# A Minibinder Against D-Alanyl-D-Alanine Dipeptidase

The target, D-alanyl-D-alanine dipeptidase: MPDKQQLIHITPETHRVELDLAYATANNFTGKPIYKEAHCLLLAPAEAGLRKAVELADSIGMKLRIFDAYRPPQAQQVLWDFLPDPTFIAELGRGSNHSRGTALDLTLIDSNGEALDMGTGFDAMVKESEHFHKGLPQHVQRNRLLLLGIMHAAGFTHIASEWWHYEIPGSRALPIIDNSESGPLKLM

The starting binder, 63 residues long: MPPARLWVPAKGIFIVRVGDRRYLFRARSPREDERQLRLYRRYYRDPLRLYRILSRRFEPREV

Predicted complex (target, then binder):
Amino acid sequence: MPDKQQLIHITPETHRVELDLAYATANNFTGKPIYKEAHCLLLAPAEAGLRKAVELADSIGMKLRIFDAYRPPQAQQVLWDFLPDPTFIAELGRGSNHSRGTALDLTLIDSNGEALDMGTGFDAMVKESEHFHKGLPQHVQRNRLLLLGIMHAAGFTHIASEWWHYEIPGSRALPIIDNSESGPLKLM
Amino acid sequence: MPPARLWVPAKGIFIVRVGDRRYLFRARSPREDERQLRLYRRYYRDPLRLYRILSRRFEPREV
């Protein structure tokens, strides 16, 4: 299948987002940067969706903070090598939609510059991170629904297991973009 | 010194950074997992406090 659009560079200046690219710094569970360069990259459909999501968040006095976007498939191997846990085996086989350039991990930031309480931390692999988990406090449910509403209205869909993850519908049909194919802004 | 940070990279596994050091807590049973998760739900926004409580009750491994 032909498809590949070039990955688009996302910056705070061009897209009015905050970046906290967890794998571009030591501030991740491995303790080491996985990316050599701190670039936030997305394919055109996701870049357009992000611009809409920023407008919607802005309309209610909020900002988006991005934790991850395009993730070279080589990074998945690094994560497995650090923590060889059965939960990672399926990801290595299927490939991540982050590596297809159409997925984002993100949260909402309020007018005071504080991240909304989402009930669990980014990348917390617990059942409480699932959308609509019954045990969540009401304010957490409202905050998650706010992000959900913004991202769906912007053309993304969620996945059941991760409140922070959003992707363009049909992402699974797109090819994995290898680090060598990611354009001039190489992460790895 | 950066603030303490907390990660839950897989089921039953917590990693907490305190200062320049990282500590892994692995639940050894479903019961331990439940006990650790109750503490996580209460303290996940205060990683240093969670680390102190977990360290008194469970054996960390520096990573």

The binder's first strand and the loop after it lie across the target's Phe29, Leu83 and Ala124 to Val126. Its other strands reach the target's Ala26 to Gly31 loop and Phe82, while its helix and the following loop face target residues from Asp117 to Glu128.

All structures and changes in binding described here are computational predictions, unconfirmed by measurement. Each step mutates the current lead, the best design so far, and is judged against it.

## The loop after the first strand

Step 1 combines P9L, A10G and F25S. Binder Pro9 rests on the target's Phe29 and Leu83, Ala10 meets its Asp85, and Phe25 has no steady partner. Predicted binding is down against the current lead. Leu9 keeps Phe29 but trades Leu83 for Met125, Gly10 forms a backbone hydrogen bond with Met125, and binder Ile13 also leaves Leu83. A more flexible loop may be drifting off that hydrophobic residue.

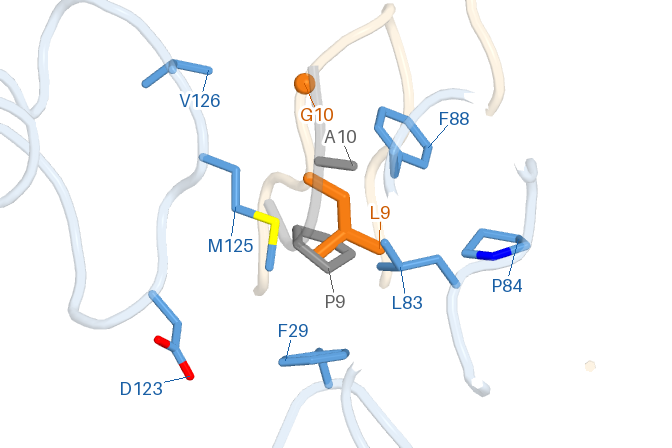
P9L and A10G near the target's Phe29, Leu83 and Met125, with old side chains gray, new ones orange and target residues blue. The close-ups each come from a single predicted structure, whose polar contacts are dashed; some don't hold up in repeat predictions, and the text doesn't count them.

Step 2 makes A10F, K11L and R17L. Binder Ala10 lies against target Asp85, while Lys11 and Arg17 only graze the target's Met125 and Asn27, respectively. The variant's predicted affinity falls sharply. No reliable complex emerges, perhaps because a phenyl ring is too large for position 10.

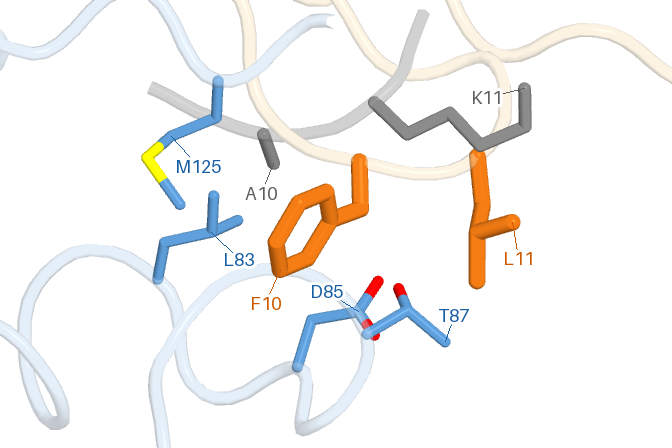
A10F and K11L beside the target's Leu83, Asp85 and Met125.

Step 3 joins V8R to P9L and A10G. Binder Val8 nestles against the target's Ala124 and Val126 and pairs its backbone with Met125; Pro9 and Ala10 cover target Phe29, Leu83 and Asp85. Computationally, this binder compares very unfavorably with the current lead. Its placement is uncertain, and a long, charged side chain plausibly suits Val8's nonpolar surroundings poorly.

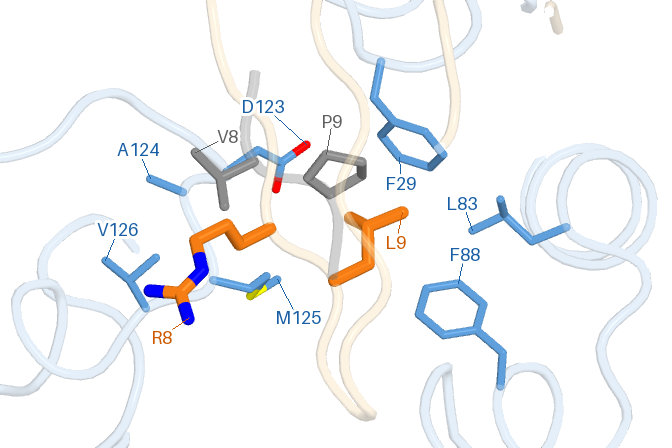
V8R and P9L among the target's Phe29, Leu83, Ala124 and Val126.

## The strands and the helix

Step 4 introduces W7Q, A10E and Y44Q. Binder Trp7 spans the target's Asn27 to Phe29, Ala10 touches its Asp85, and Tyr44 hydrogen-bonds to its Asp117 while covering Gly119 and Thr120. Predicted affinity turns out much lower. With no dependable model, two possible causes are the loss of a broad aromatic surface and an acid placed beside Asp85.

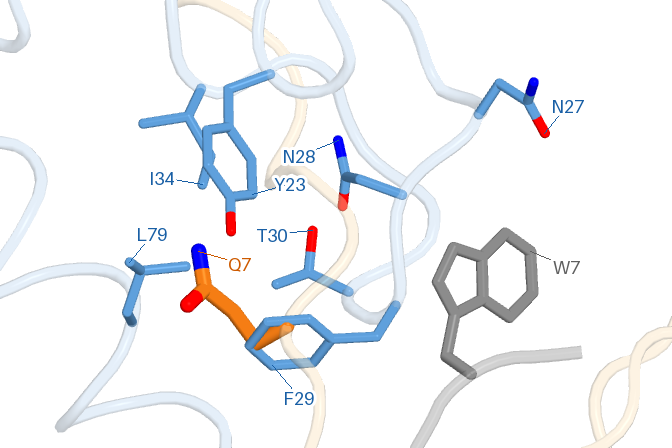
W7Q, overlaid on the earlier pose, near the target's Asn27, Asn28 and Phe29.

Step 5 pairs K11E with Y40E. Binder Lys11 brushes target Met125; Tyr40 lies on target Thr120 and hydrogen-bonds to the Gly121 backbone. With these mutations, the binder is expected to hold the target more loosely. Glu11 makes only glancing contacts, and Glu40 gives up the tyrosine's partners and sits near target Glu128. Repulsion between these acids is a likely cost, as is the lost hydrogen bond from binder Tyr44 to Asp117.

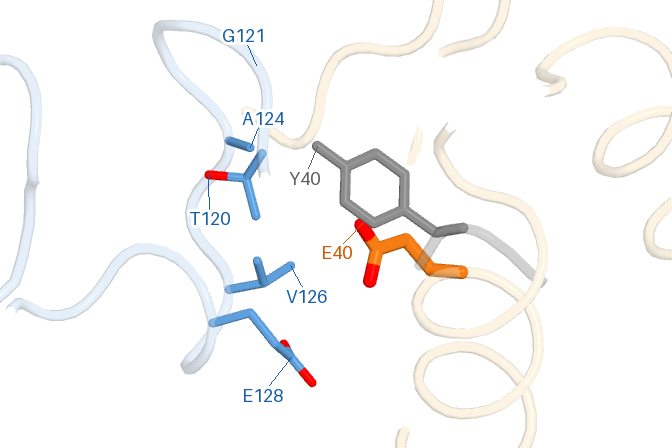
Y40E beside the target's Thr120, Gly121 and Glu128.

Step 6 tests K11L, I13F and I15G. Binder Lys11 skims target Met125, Ile13 contacts target Leu83, and Ile15 sits against the target's Phe29 and Phe82. Introducing them greatly lowers predicted affinity. The binder finds no clear position. Glycine removes a hydrophobic side chain and favors strands poorly, so both interface and fold may suffer.

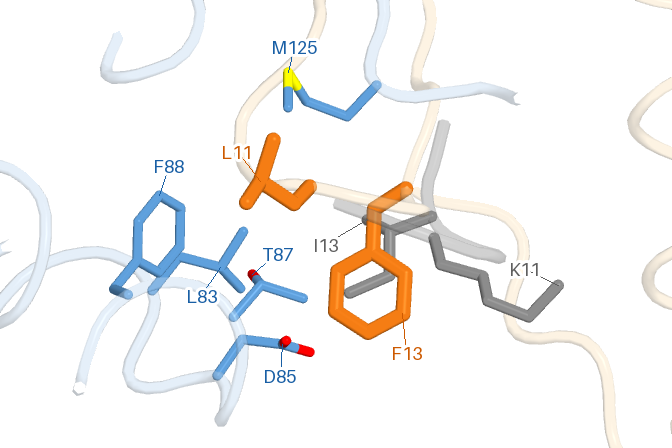
K11L and I13F, overlaid on the earlier pose, near the target's Leu83, Asp85 and Met125.

## The Phe29 patch and the Gly119 loop

Step 7 brings P9I, A10W, R26K and Y44M. Binder Pro9 touches the target's Phe29 and Leu83, Ala10 its Asp85, and Tyr44 its Asp117, Gly119 and Thr120; Arg26 just reaches Leu83 and Asp85. Predicted binding is far down, and the complex is unresolved. Crowding at position 10 is again a candidate, though four mutations blur the cause.

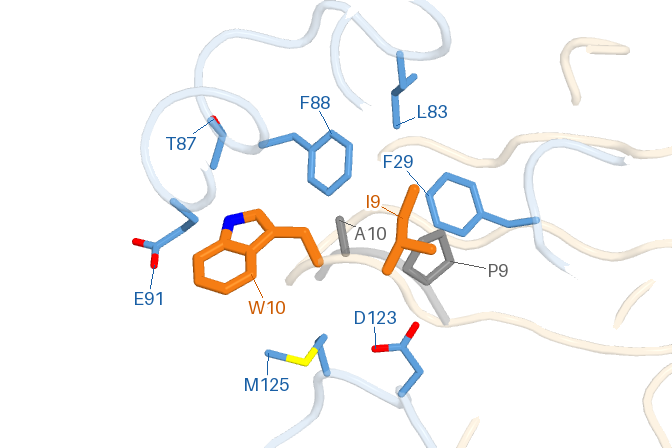
P9I and A10W among the target's Phe29, Leu83, Thr87 and Phe88.

Step 8 applies P9V and Y44Q, replacing the binder's proline on target Phe29 and Leu83 and its tyrosine on target Asp117, Gly119 and Thr120. The variant's predicted affinity increases, making it the current lead. Val9 contacts Phe29 and Phe88, and Gln44 hydrogen-bonds to the Gly119 backbone. Binder Ala10 shifts from target Asp85 to Thr87 and Phe88, and Val8 adds packing against target Met125. Better hydrophobic contact may outweigh the lost tyrosine hydrogen bonds, but neither mutation is tested alone.

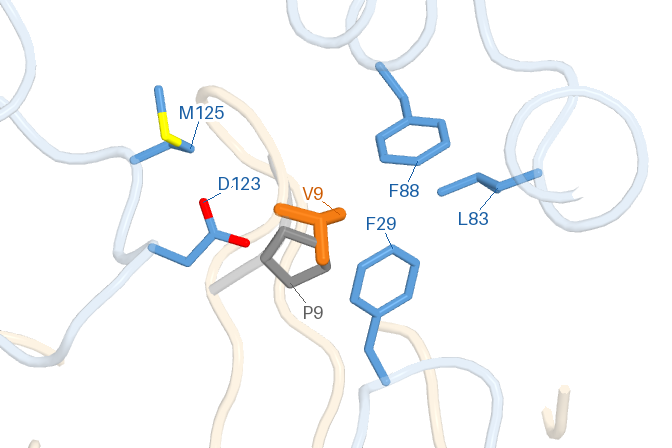
P9V near the target's Phe29, Leu83 and Phe88.

Step 9 makes V9P, L37E and Y40H. Binder Val9 touches the target's Phe29 and Phe88, Leu37 its Val126, and Tyr40 its Thr120 and Val126. Computationally, this binder compares favorably and becomes the current lead, retaining Gln44. The restored Pro9 returns to Phe29 and Leu83, and His40 keeps the tyrosine's partners. Glu37 holds Val126 while adding contact with target Lys127 and a hydrogen bond to its backbone. That added anchor may explain the gain. Valine at position 9 is evidently dispensable.

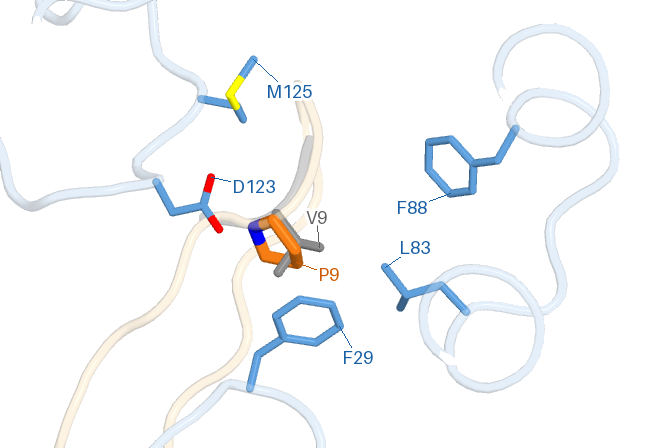
V9P near the target's Phe29, Leu83 and Phe88.

Step 10 combines W7L and Q44H. Binder Trp7 lies over the target's Asn28 and Phe29, and Gln44 bonds to its Gly119 backbone. Computed affinity turns out far lower, with no trustworthy binding geometry. Leucine is hydrophobic but may not replace a flat indole, and histidine may miss the backbone that glutamine reaches.

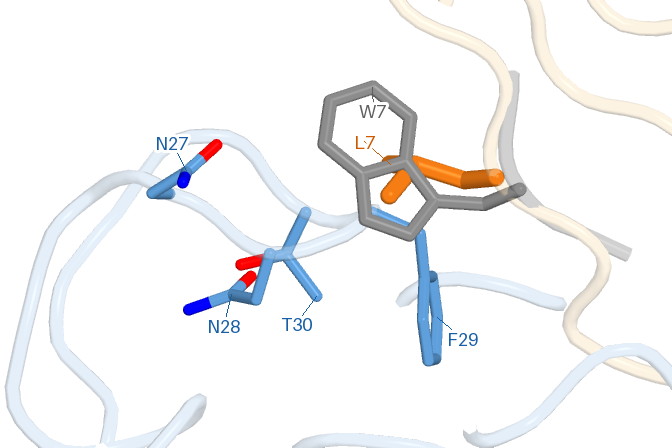
W7L, overlaid on the earlier pose, beside the target's Asn28 and Phe29.

## The charged rim and the Phe88 helix

Step 11 carries K11N, L24F, Q44R and V63A. Binder Lys11 sits near the like-charged target Lys127, Leu24 grazes target Leu83, Gln44 bonds to target Gly119, and Val63 touches target Phe82. So altered, the binder is predicted to bind much more loosely and cannot be placed reliably. Any relief of repulsion may be outweighed by changes at positions 44 and 63.

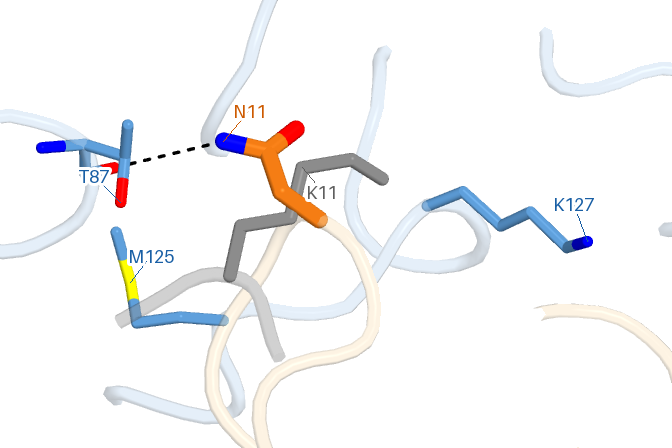
K11N near the target's Thr87, Met125 and Lys127.

Step 12 tries P9H, R41A and R45I. Binder Pro9 rests on the target's Phe29 and Leu83, while Arg41 and Arg45 form salt bridges with its Glu128 and Asp117, respectively. These mutations steeply reduce predicted affinity. No convincing arrangement appears. Neither alanine nor isoleucine can pair with an acid, so lost charge complementarity is a reasonable suspect.

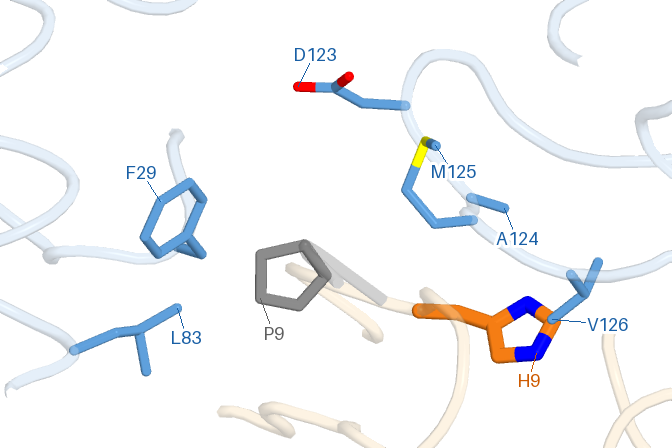
P9H, overlaid on the earlier pose, near the target's Phe29, Leu83 and Met125.

Step 13 makes A10F, L24F, H40Y and R45K. Binder Ala10 meets the target's Phe88, Leu24 skims its Leu83, His40 covers its Thr120 and Val126, and Arg45 pairs with its Asp117. Predicted binding drops heavily, leaving the pose in doubt. Lysine preserves the charge and Tyr40 served in earlier leads, so suspicion falls more on the added phenylalanines.

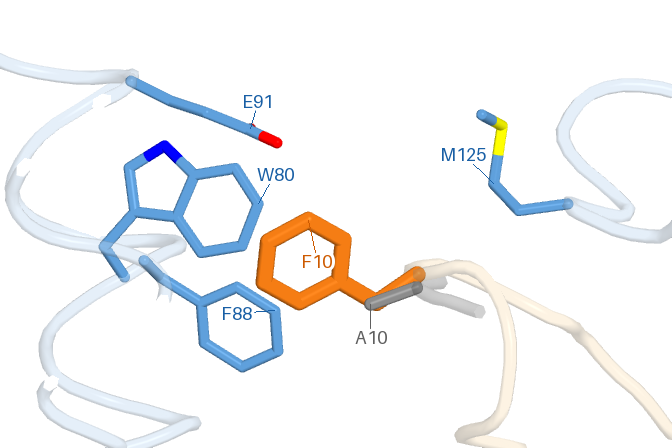
A10F, overlaid on the earlier pose, among the target's Trp80, Phe88, Glu91 and Met125.

## The Ala26 to Gly31 loop and the Val126 patch

Step 14 introduces K11D, R22Q, H40Y and Q44Y. Binder Lys11 neighbors target Lys127, and Arg22 bonds to the target's Asn28 backbone while lying along Thr30 and Gly31. His40 touches the target's Thr120 and Val126, and Gln44 its Gly119. The variant's predicted affinity decreases greatly. Yet both tyrosines hydrogen-bond to target backbone, and Gln22 bonds to that of Phe29. Gln22 loses the arginine's packing, and binder Glu37 now approaches target Glu128; either could contribute, but the contacts explain so large a drop poorly.

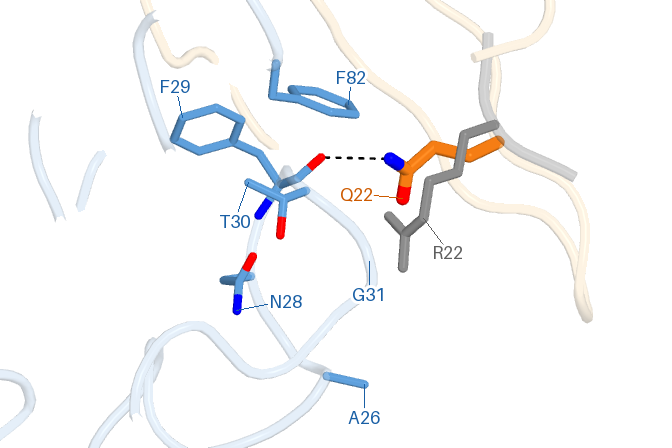
R22Q beside the target's Asn28, Phe29, Thr30 and Gly31.

Step 15 combines V8R, P9L, E37L and H40Y. Binder Val8 contacts the target's Ala124 to Val126, Pro9 its Phe29 and Leu83, Glu37 its Val126 and Lys127, and His40 its Thr120 and Val126. Computationally, this binder fares far worse than the current lead. Arg8 keeps the valine's partners, and Leu9 swaps Leu83 for Phe88. Leu37 loses Lys127, Tyr40 loses Thr120, and the hydrogen bonds from binder Arg22 and Gln44 disappear. Weakened anchoring along the helix is a plausible cause.

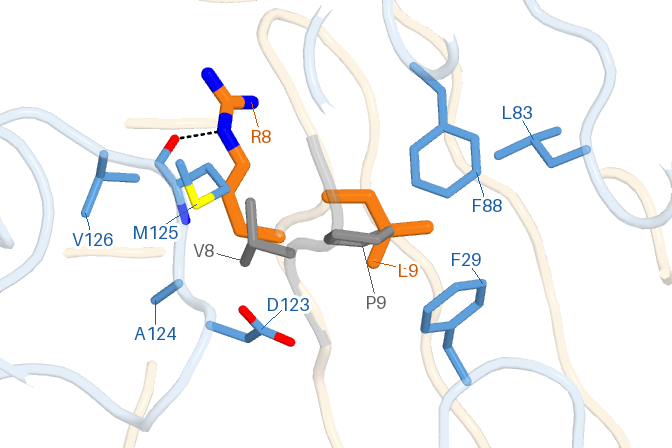
V8R and P9L among the target's Phe29, Phe88 and Ala124 to Val126.

Step 16 pairs I13Y with R22S. Binder Ile13 sits against the target's Leu83 and Phe88, and Arg22 runs along its Asn28, Thr30 and Gly31. Predicted affinity proves much lower, and no well-defined complex forms in the model. Serine probably cannot span the arginine's distance, while tyrosine may crowd the isoleucine's place.

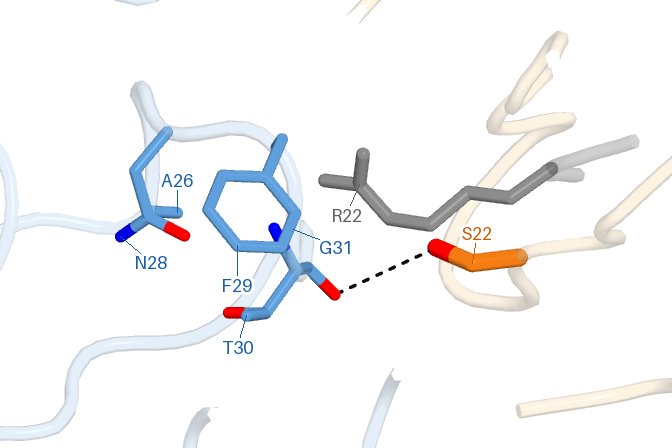
R22S near the target's Asn28, Thr30 and Gly31.

## The edges of the interface

Step 17 makes A4P, R5K, Q36F and L39Y. Binder Arg5 hydrogen-bonds to target Asn27; the other three positions have no steady target contact. With these mutations, the binder is predicted to bind more tightly and becomes the current lead. Lys5 only brushes Asn27, and the other new residues still lack partners. Elsewhere, binder Pro9 gains target Phe88, and binder Ala10 and Arg26 engage target Thr87. The mutated residues' own contacts do not explain the gain, which may reflect a subtly reseated scaffold.

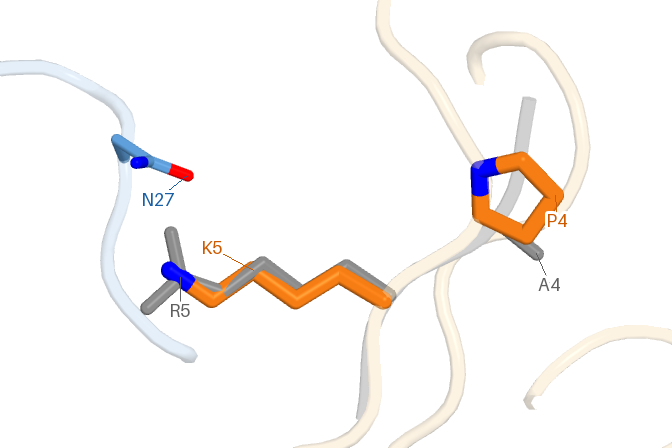
A4P and R5K near the target's Asn27.

Step 18 tests K11H, I13P, R22A and V63P. Binder Lys11 bonds through its backbone to target Glu91, and Ile13 touches the target's Leu83 and Asp85. Arg22 bonds to the target's Ala26 backbone and lines Thr30 and Gly31, while Val63 meets its Phe82. Introducing these mutations severely lowers predicted affinity, and the docking is indeterminate. Proline may disrupt the second strand, and alanine lacks arginine's reach.

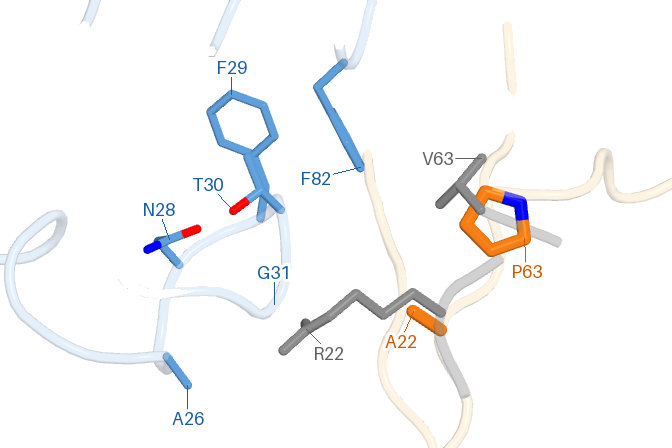
R22A and V63P, overlaid on the earlier pose, near the target's Ala26, Thr30, Gly31 and Phe82.

## What the target asks of a binder

The best design is that of step 17, carrying A4P, R5K, Q36F, L37E, L39Y, Y40H and Y44Q. Its interface is modelled with confidence, and its predicted binding is far better than the starting binder's.

Its sequence: MPPPKLWVPAKGIFIVRVGDRRYLFRARSPREDERFERYHRRYQRDPLRLYRILSRRFEPREV

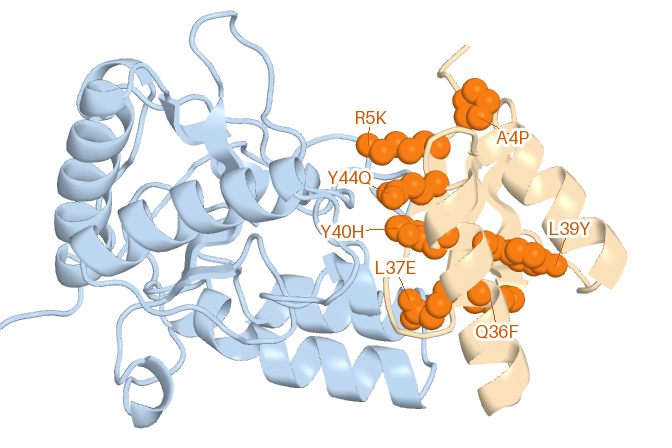
The final complex, with the target pale blue, the binder pale orange and side chains that differ from the start as orange spheres.

Because mutations always come in groups, single-position preferences remain inferences. The predictions favor a closely fitted hydrophobic center: binder Trp7 and Ile15 on target Phe29, Val8 against the target's Ala124 to Val126 with backbone pairing to Met125, and Ile13 on target Leu83. Position 9 accepts compact proline or valine, and position 10 favors alanine beside the target's Thr87 and Phe88.

Around this center, the predictions favor polar side chains that reach target backbone: binder Arg22 to the Ala26 loop, Glu37 to Lys127 and Gln44 to Gly119. Binder His40 supplies a ring over the target's Thr120 and Val126, and binder Arg26, Arg41 and Arg45 face the target's acidic Asp85, Glu128 and Asp117, respectively.

The predictions disfavor combinations that remove Trp7, put arginine at position 8, enlarge Ala10, put aromatics or proline at position 13, shorten Arg22, strip the charge from Arg41 and Arg45, or bring an acid close to the target's Glu128.